# Substitutions in a minibinder against a diguanylate cyclase

The target is a diguanylate cyclase from Kordiimonadales.

Target sequence: MSVGRDTAVRDSLTGLRNMLSFEDLAEVMFANLQRRARQAVFARVEIANLKAVRATEGDEAADTLVRAVASILALHSRASDVLARVSDGAFALLMTDMDPSFVNTYFAHLMTRLEAAEVSTPNGVVRAVLNAGVSVSREGSVEDRLAHAHELAADARHMGPGKHQIELVVTE

Starting binder: MKEEARKLFYKAIEEKLGKFEADEAIVFIDLSGEAQVEDALHYAKKVLSPEEYEEFKEEFLKLEKE

This is the structural model for those sequences.
Amino acid sequence: MSVGRDTAVRDSLTGLRNMLSFEDLAEVMFANLQRRARQAVFARVEIANLKAVRATEGDEAADTLVRAVASILALHSRASDVLARVSDGAFALLMTDMDPSFVNTYFAHLMTRLEAAEVSTPNGVVRAVLNAGVSVSREGSVEDRLAHAHELAADARHMGPGKHQIELVVTE
Amino acid sequence: MKEEARKLFYKAIEEKLGKFEADEAIVFIDLSGEAQVEDALHYAKKVLSPEEYEEFKEEFLKLEKE
């Protein structure tokens, strides 16, 4: 049924793909790229301050901030990109036609744009604080690439607010 | 993407969303490499009404052919 298919593949808060749908599509796309010896860009984008916003401003404010971030990601998604919300404040992005030499510039600009995401509360305007991890590779499984992007995002978070980390995994 | 098509894209986004959004959109399109034409159409489809998009698409692709 149409309704069942919608909830099976879409996140109800943002309308983006969910984690399961992302993984299923990524398995096919990454396998195709690997057969052609092409690299994929897997990214994890996190709203670092989402838990704090939820605790201090409430669920409605936090959900609004999530939707604002999702909207910016969706607007700047390329036709070939796959975008999903994978947890409360985290998003996954797969880019299959991105020239690796442009990855640094792309994510630097994207991160700056994402910090425009905000929510108005009775206490004032709260802006999103973003961190991201970006894994550029043709190696391993989708699970490996997502875990690597997750690790890089965590490293960036320890470096400070608004930071991102990009790593190109090159085979010998 | 050819210069005249790029200008048409910019103007269409600027008229709909303003200068700031048009400036940002063109940066992301410039980073699309060989997919610039496809990605400009993709972006415009998200921003413009269906009627506006079809008019834009027709003229944009004509300018790309020159």

All structures and outcomes here are computed, with each substitution's effect inferred from a predicted complex rather than measured.

## Ser49→Thr

Binder Ser49 lies in a loop and makes no lasting contact with the target. With threonine there, predicted affinity is essentially unchanged, and the starting design stays. Thr49 is equally uninvolved, although binder Leu31 now reaches target Phe102.

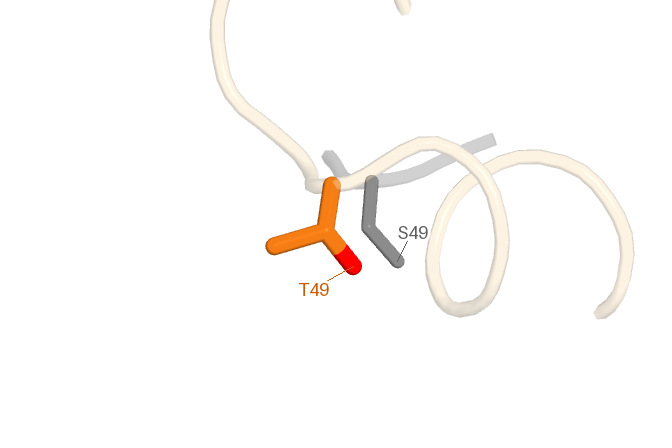
Ser49→Thr, with the old side chain gray and the new one orange; target residues, blue in the close-ups, are too distant to appear here. Only one of the repeated predictions is pictured each time, with dashes for its possible hydrogen bonds; the discussion ignores those that don't recur across predictions.

## Glu24→Ala/Phe28→Lys/Leu31→Trp

These positions line the binder's second helix. Glu24 touches target His109 and Arg113, Phe28 nestles among His76, Tyr106, His109 and Leu110, and Leu31 rests on Thr105 and Tyr106. Predicted affinity is much lower, and the candidate is dropped. No reliable complex emerges. Burying lysine's charge in an aromatic and aliphatic site is probably costly, but the effects cannot be separated.

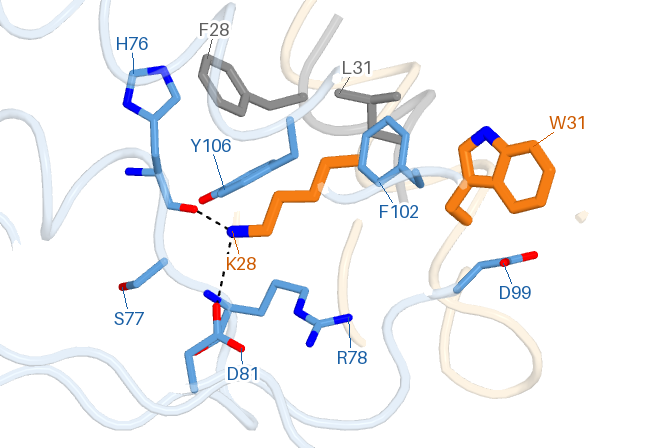
Phe28→Lys and Leu31→Trp, with target residues including His76, Phe102 and Tyr106.

## Phe28→Met/Ser32→Asn

Phe28 fills the site between target His76 and Tyr106, while binder Ser32 just grazes target Arg78. The candidate is predicted to bind more weakly and is set aside. Its placement is uncertain. Flexible methionine may be an incomplete replacement for a flat ring, though Asn32 could also contribute.

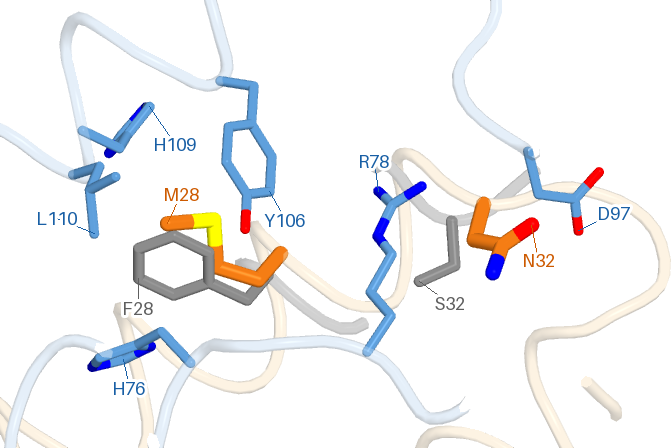
Phe28→Met and Ser32→Asn, with target residues including His76, Arg78 and Tyr106.

## Ala35→Phe

Ala35, in the loop between the binder's second and third helices, has no regular partner. Predicted affinity stays about level, so the substitution is not kept. Phe35 lies against target Asp97 and Leu31 reaches target Phe102, but binder Glu24 lets go of target His109 and Arg113. The gains and losses may cancel.

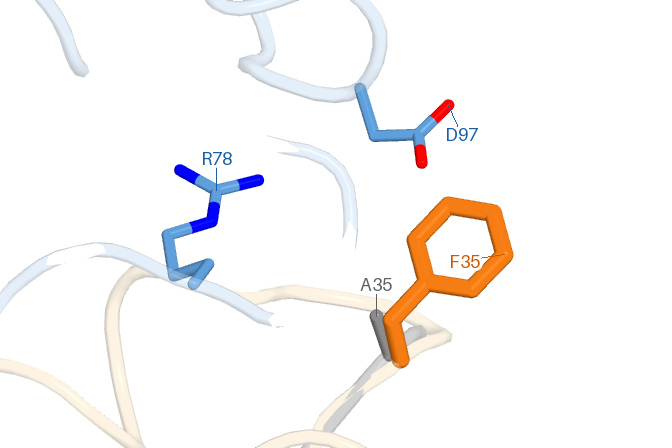
Ala35→Phe, with target Arg78 and Asp97.

## Leu31→Lys

Binder Leu31 covers target Thr105 and Tyr106. Lysine here is predicted to bind far more weakly, and leucine stays. The binder has no well-defined position, which suggests that this largely nonpolar patch needs leucine's branched hydrocarbon and accommodates a charge poorly.

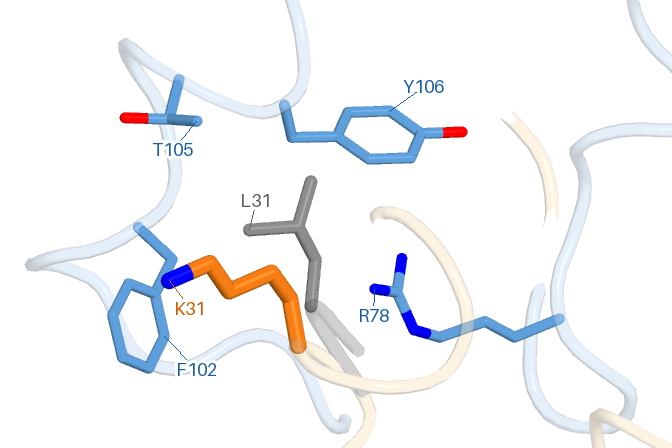
Leu31→Lys, with target Arg78, Phe102, Thr105 and Tyr106.

## Glu34→Pro/Ala35→Tyr

Neither of these binder loop residues consistently touches the target. Predicted affinity is higher, and the candidate becomes the best design so far. Tyr35 leans on target Asp97 and Pro34 stays clear, while binder Glu24 loses its hydrogen bond to target His109. Proline may stiffen the loop as tyrosine adds contact surface, but their shares are unknown.

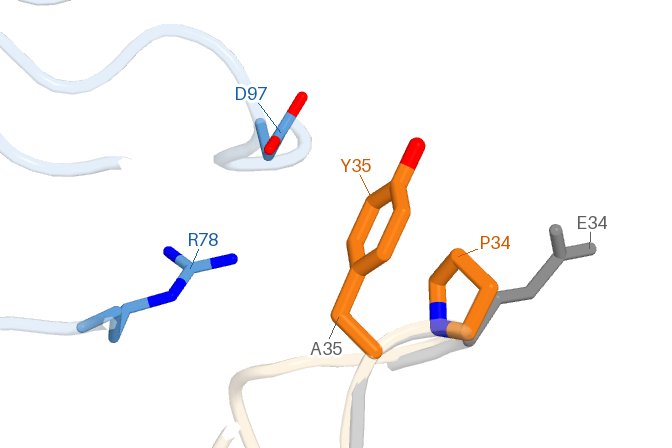
Glu34→Pro and Ala35→Tyr, with target Arg78 and Asp97.

## Glu21→Lys/Phe28→Asn/Tyr35→Asn

Binder Glu21 forms a salt bridge with target Arg113, Phe28 sits against target Tyr106 and its neighbors, and Tyr35 meets target Asp97. Predicted affinity is far lower, so none of this is retained. No dependable binding mode appears. Facing an arginine with lysine and losing two rings could each do harm.

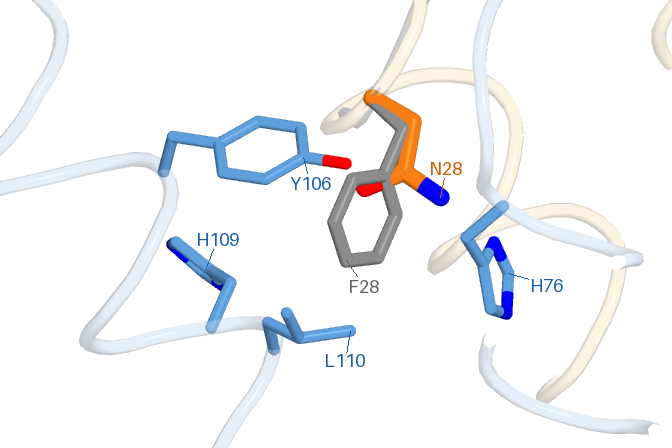
Phe28→Asn laid onto the earlier design's pose, with target His76, Tyr106, His109 and Leu110.

## His42→Asp

His42, on the binder's third helix, lies against the target loop at Arg78 and Ala79. The aspartate version is predicted to bind more weakly and is discarded. Its orientation is unresolved. An acid near Arg78 might seem attractive, but the ring's coverage of the loop probably matters more.

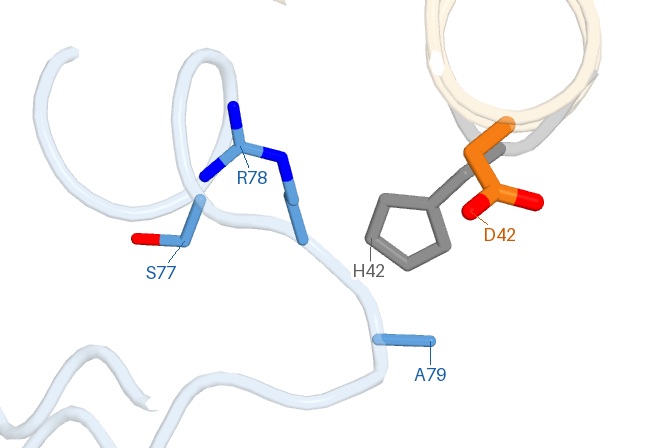
His42→Asp, with target Ser77, Arg78 and Ala79.

## Leu31→Glu/Ser32→Ala/Asp39→Trp

Leu31 now contacts target Phe102, Thr105 and Tyr106, and Ser32 skims target Arg78. Binder Asp39 lies against that arginine and hydrogen-bonds to the backbone of target Ala79. Much lower predicted affinity rules this candidate out. Without a trustworthy complex, the likely suspects are the charge at 31 and a bulky ring replacing a compact hydrogen-bond acceptor at 39.

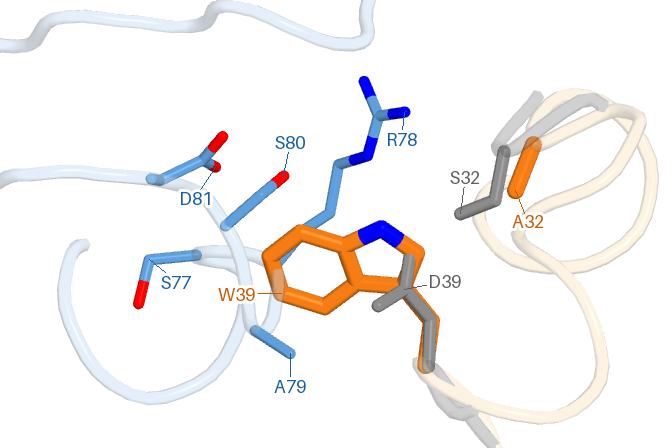
Asp39→Trp and Ser32→Ala laid onto the earlier design's pose, with target Ser77 through Asp81.

## Tyr35→Gly

Binder Tyr35 rests on target Asp97. Removing its side chain leaves predicted affinity about the same, and the best design so far keeps tyrosine. Gly35 loses the contact, but binder Ser32 settles against target Arg78 and forms a backbone hydrogen bond with it, perhaps in compensation.

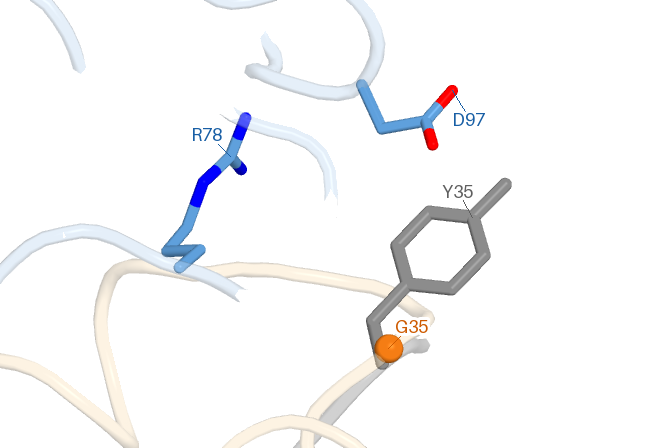
Tyr35→Gly, with target Arg78 and Asp97.

## Phe28→Tyr/Leu31→Gln/Lys46→Glu

Phe28 and Leu31 flank target Tyr106. Lys46, on the binder's third helix, touches target Leu75 and hydrogen-bonds to the backbone of Ala74, Leu75 and Ser77. This candidate is predicted to bind much more weakly and goes no further. It finds no convincing position. Glutamate cannot donate hydrogen bonds to backbone carbonyls as lysine does, and added polarity at 28 and 31 may compound the loss.

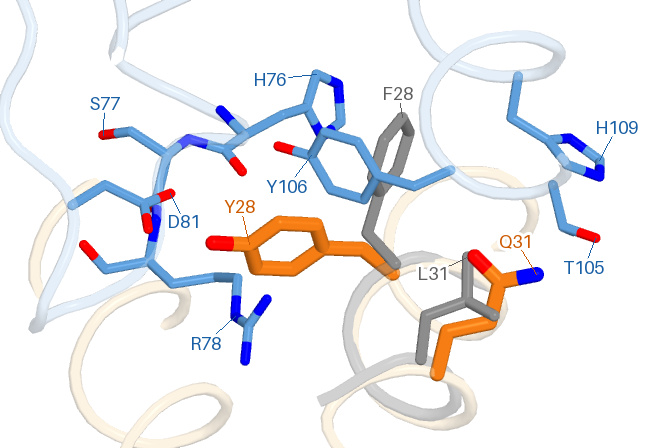
Phe28→Tyr and Leu31→Gln laid onto the earlier design's pose, with target residues including His76, Thr105 and Tyr106.

## Tyr35→Gly/Asp39→Glu

Tyr35 touches target Asp97, and Asp39 holds the target loop at Arg78 and Ala79. Predicted affinity is far lower, so both residues stay as they were. The complex is poorly defined. Since Gly35 alone was neutral in this background, suspicion falls on Glu39, whose extra methylene may carry the carboxylate past its backbone partner.

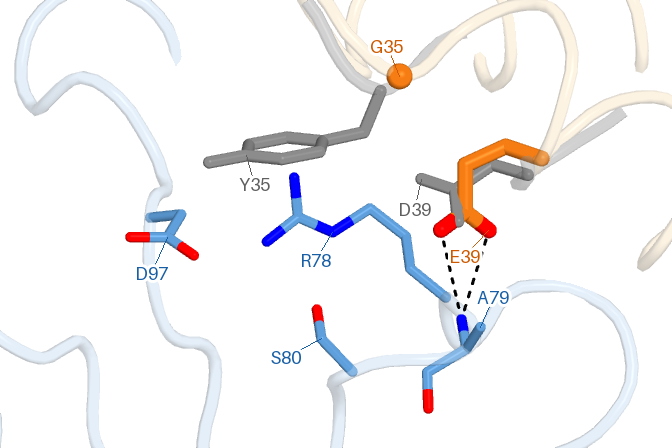
Asp39→Glu and Tyr35→Gly, with target Arg78, Ala79, Ser80 and Asp97.

## Val47→Ala

Val47, on the binder's third helix, only brushes target Leu75. Predicted affinity is lower with alanine, and valine is retained. Ala47 still brushes Leu75, while binder Tyr43 and Lys46 pick up target His76 and Ala74, respectively. These contacts do not explain the loss; valine may support the binder's own packing.

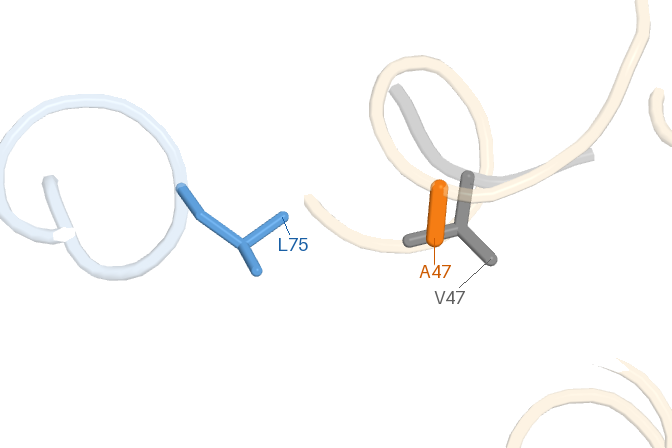
Val47→Ala, with target Leu75.

## Tyr43→Trp

Binder Tyr43 sits against target Leu75 from the third helix. The tryptophan candidate is predicted to bind far more weakly and is left behind. It cannot be placed reliably, perhaps because the wider double ring does not fit.

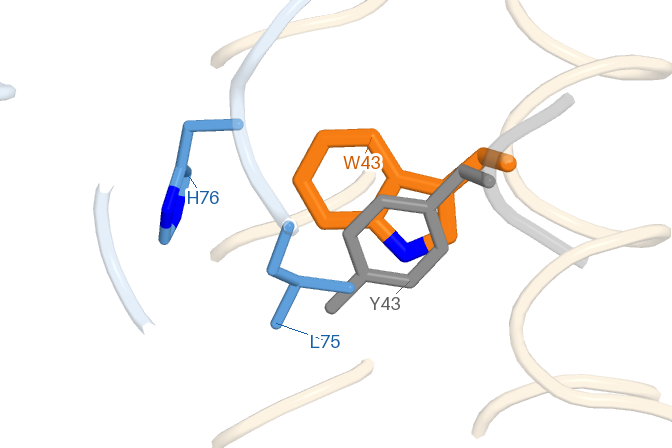
Tyr43→Trp, with target Leu75 and His76.

## Glu24→Gln/Leu31→Tyr/Tyr43→Trp

Glu24 by now only skims target His109 and Arg113. Leu31 covers target Phe102, Thr105 and Tyr106, and Tyr43 meets target Leu75. Predicted affinity is much lower, and nothing is carried forward. The arrangement is again uncertain. Trp43 alone caused a large drop, so little can be concluded about the other substitutions.

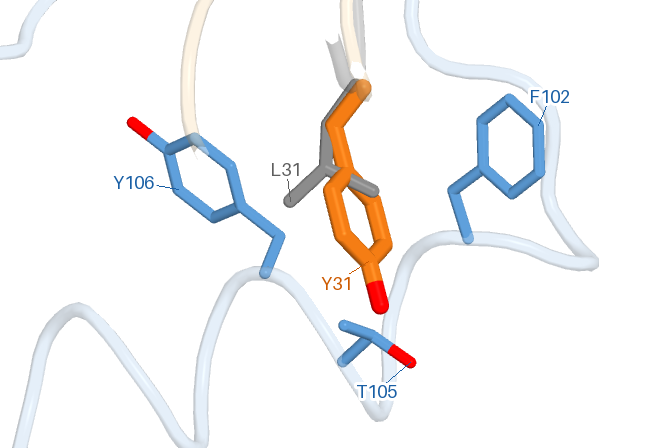
Leu31→Tyr laid onto the earlier design's pose, with target Phe102, Thr105 and Tyr106.

## Tyr43→Thr

Here a small side chain replaces the binder ring that covers target Leu75. The candidate is predicted to bind more weakly, so tyrosine remains. Thr43 scarcely reaches Leu75, and new contacts from binder Glu24 to target His109 and binder Lys46 to target Ala74 apparently do not compensate. Taken with the tryptophan result, this suggests that tyrosine is about the size this spot accepts.

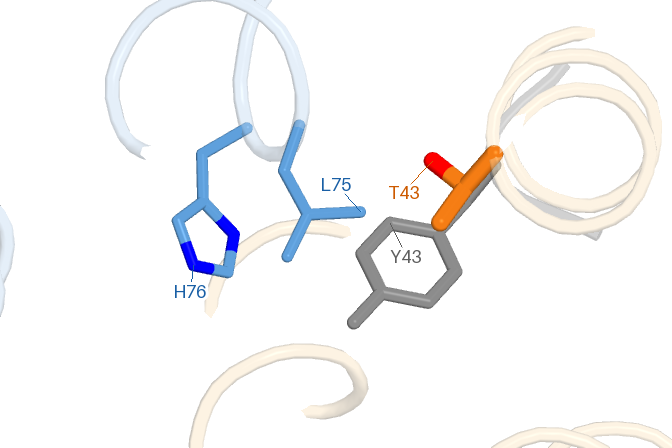
Tyr43→Thr, with target Leu75 and His76.

## Glu38→Arg

Glu38, on the binder's third helix, touches target Ala79. With the charge reversed, predicted affinity is much higher, making this the best design so far. Arg38 keeps that contact, hydrogen-bonds to target Ser80 and forms a salt bridge with target Asp97. These interactions seem to outweigh the nearby positive charge of target Arg78.

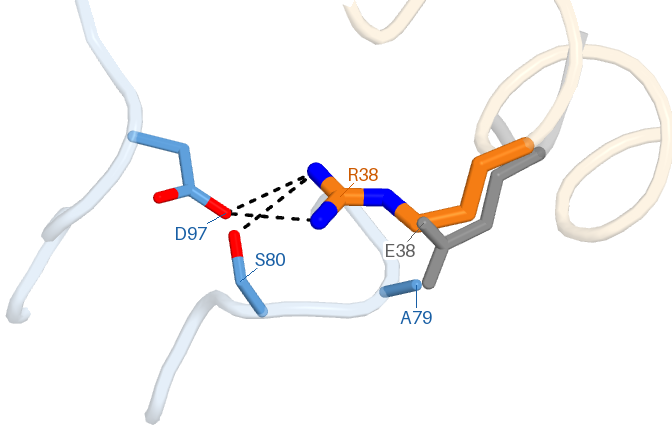
Glu38→Arg, with target Ala79, Ser80 and Asp97.

## Tyr35→Gly with Arg38 present

Binder Tyr35 now shares target Asp97 with Arg38. Predicted affinity is lower with glycine, and tyrosine is kept. The contact from position 35 disappears, as does Arg38's hydrogen bond to target Ser80. The ring may help position the arginine, which would explain why the same substitution was neutral earlier.

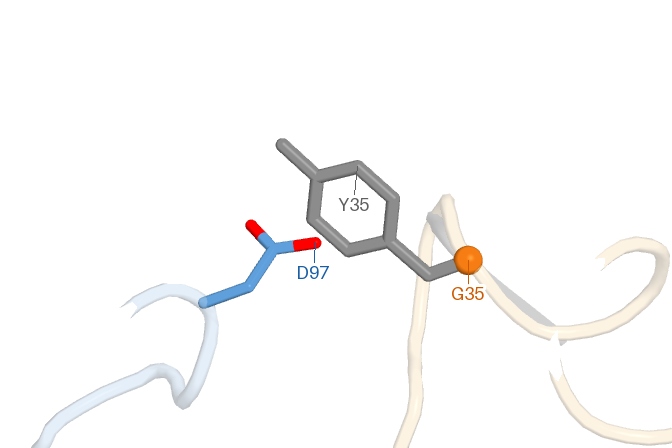
Tyr35→Gly, with target Asp97.

## Phe20→Glu/Glu24→Ile/Lys65→Asn

On the binder's second helix, Phe20 lies against target Arg113, and Glu24 grazes target His109 and Arg113. Lys65, on the fourth helix, has no target partner. The candidate is predicted to bind more tightly and becomes the best design so far. Ile24 now rests on Arg113, while Glu20 and Asn65 make no lasting contact. Isoleucine may suit the arginine's aliphatic stem, and Glu20 may add distant attraction, but no substitution was tested separately.

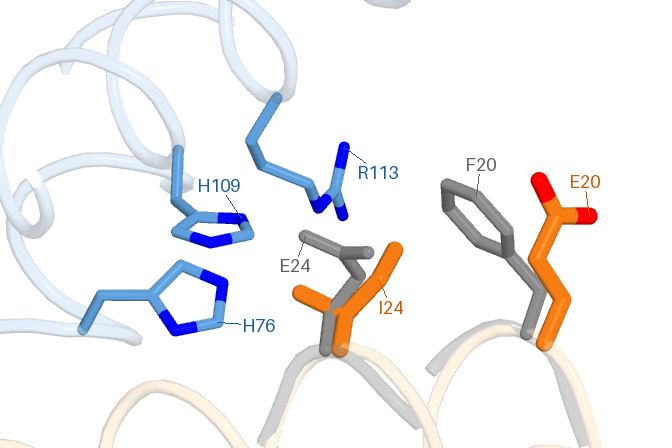
Glu24→Ile and Phe20→Glu, with target His76, His109 and Arg113.

## The final design

The best design overall carries Phe20→Glu/Glu24→Ile/Glu34→Pro/Ala35→Tyr/Glu38→Arg/Lys65→Asn. Its interface is modelled with confidence, and its predicted affinity is much higher than that of the starting design.

Final binder: MKEEARKLFYKAIEEKLGKEEADIAIVFIDLSGPYQVRDALHYAKKVLSPEEYEEFKEEFLKLENE

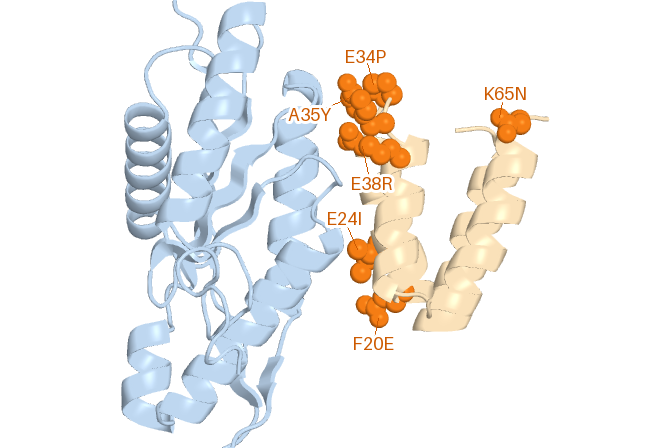
The final complex, with the target pale blue, the binder pale orange and side chains that differ from the start as orange spheres.

## What this target wants from a binder

On the target's helical surface, the predictions favor nonpolar side chains. Binder Phe28 sits among target His76, Tyr106, His109 and Leu110, with Val27 also on His109, and Leu31 covers target Phe102, Thr105 and Tyr106. Target Arg113 pairs with an acid at binder position 21 and accepts isoleucine at 24. Target Leu75 is best served by tyrosine at 43, with valine at 47 nearby.

Along the target's loops, the predictions favor precisely placed polar groups. Binder Arg38, the clearest single gain, reaches target Ser80 and Asp97, apparently supported by Tyr35. Binder Asp39 bonds to the backbone of target Ala79 and, in the final design, forms a salt bridge with Arg78. Binder His42 covers both those residues, and Lys46 donates hydrogen bonds to the target backbone at Ala74, Leu75 and Ser77.

The predictions argue against lysine at binder position 31, aspartate at 42, tryptophan or threonine at 43, alanine at 47, and glycine at 35 once Arg38 is present. Replacing Phe28, lengthening Asp39 or reversing the charge at 21 or 46 also looks unfavorable, though that evidence comes only from combined substitutions.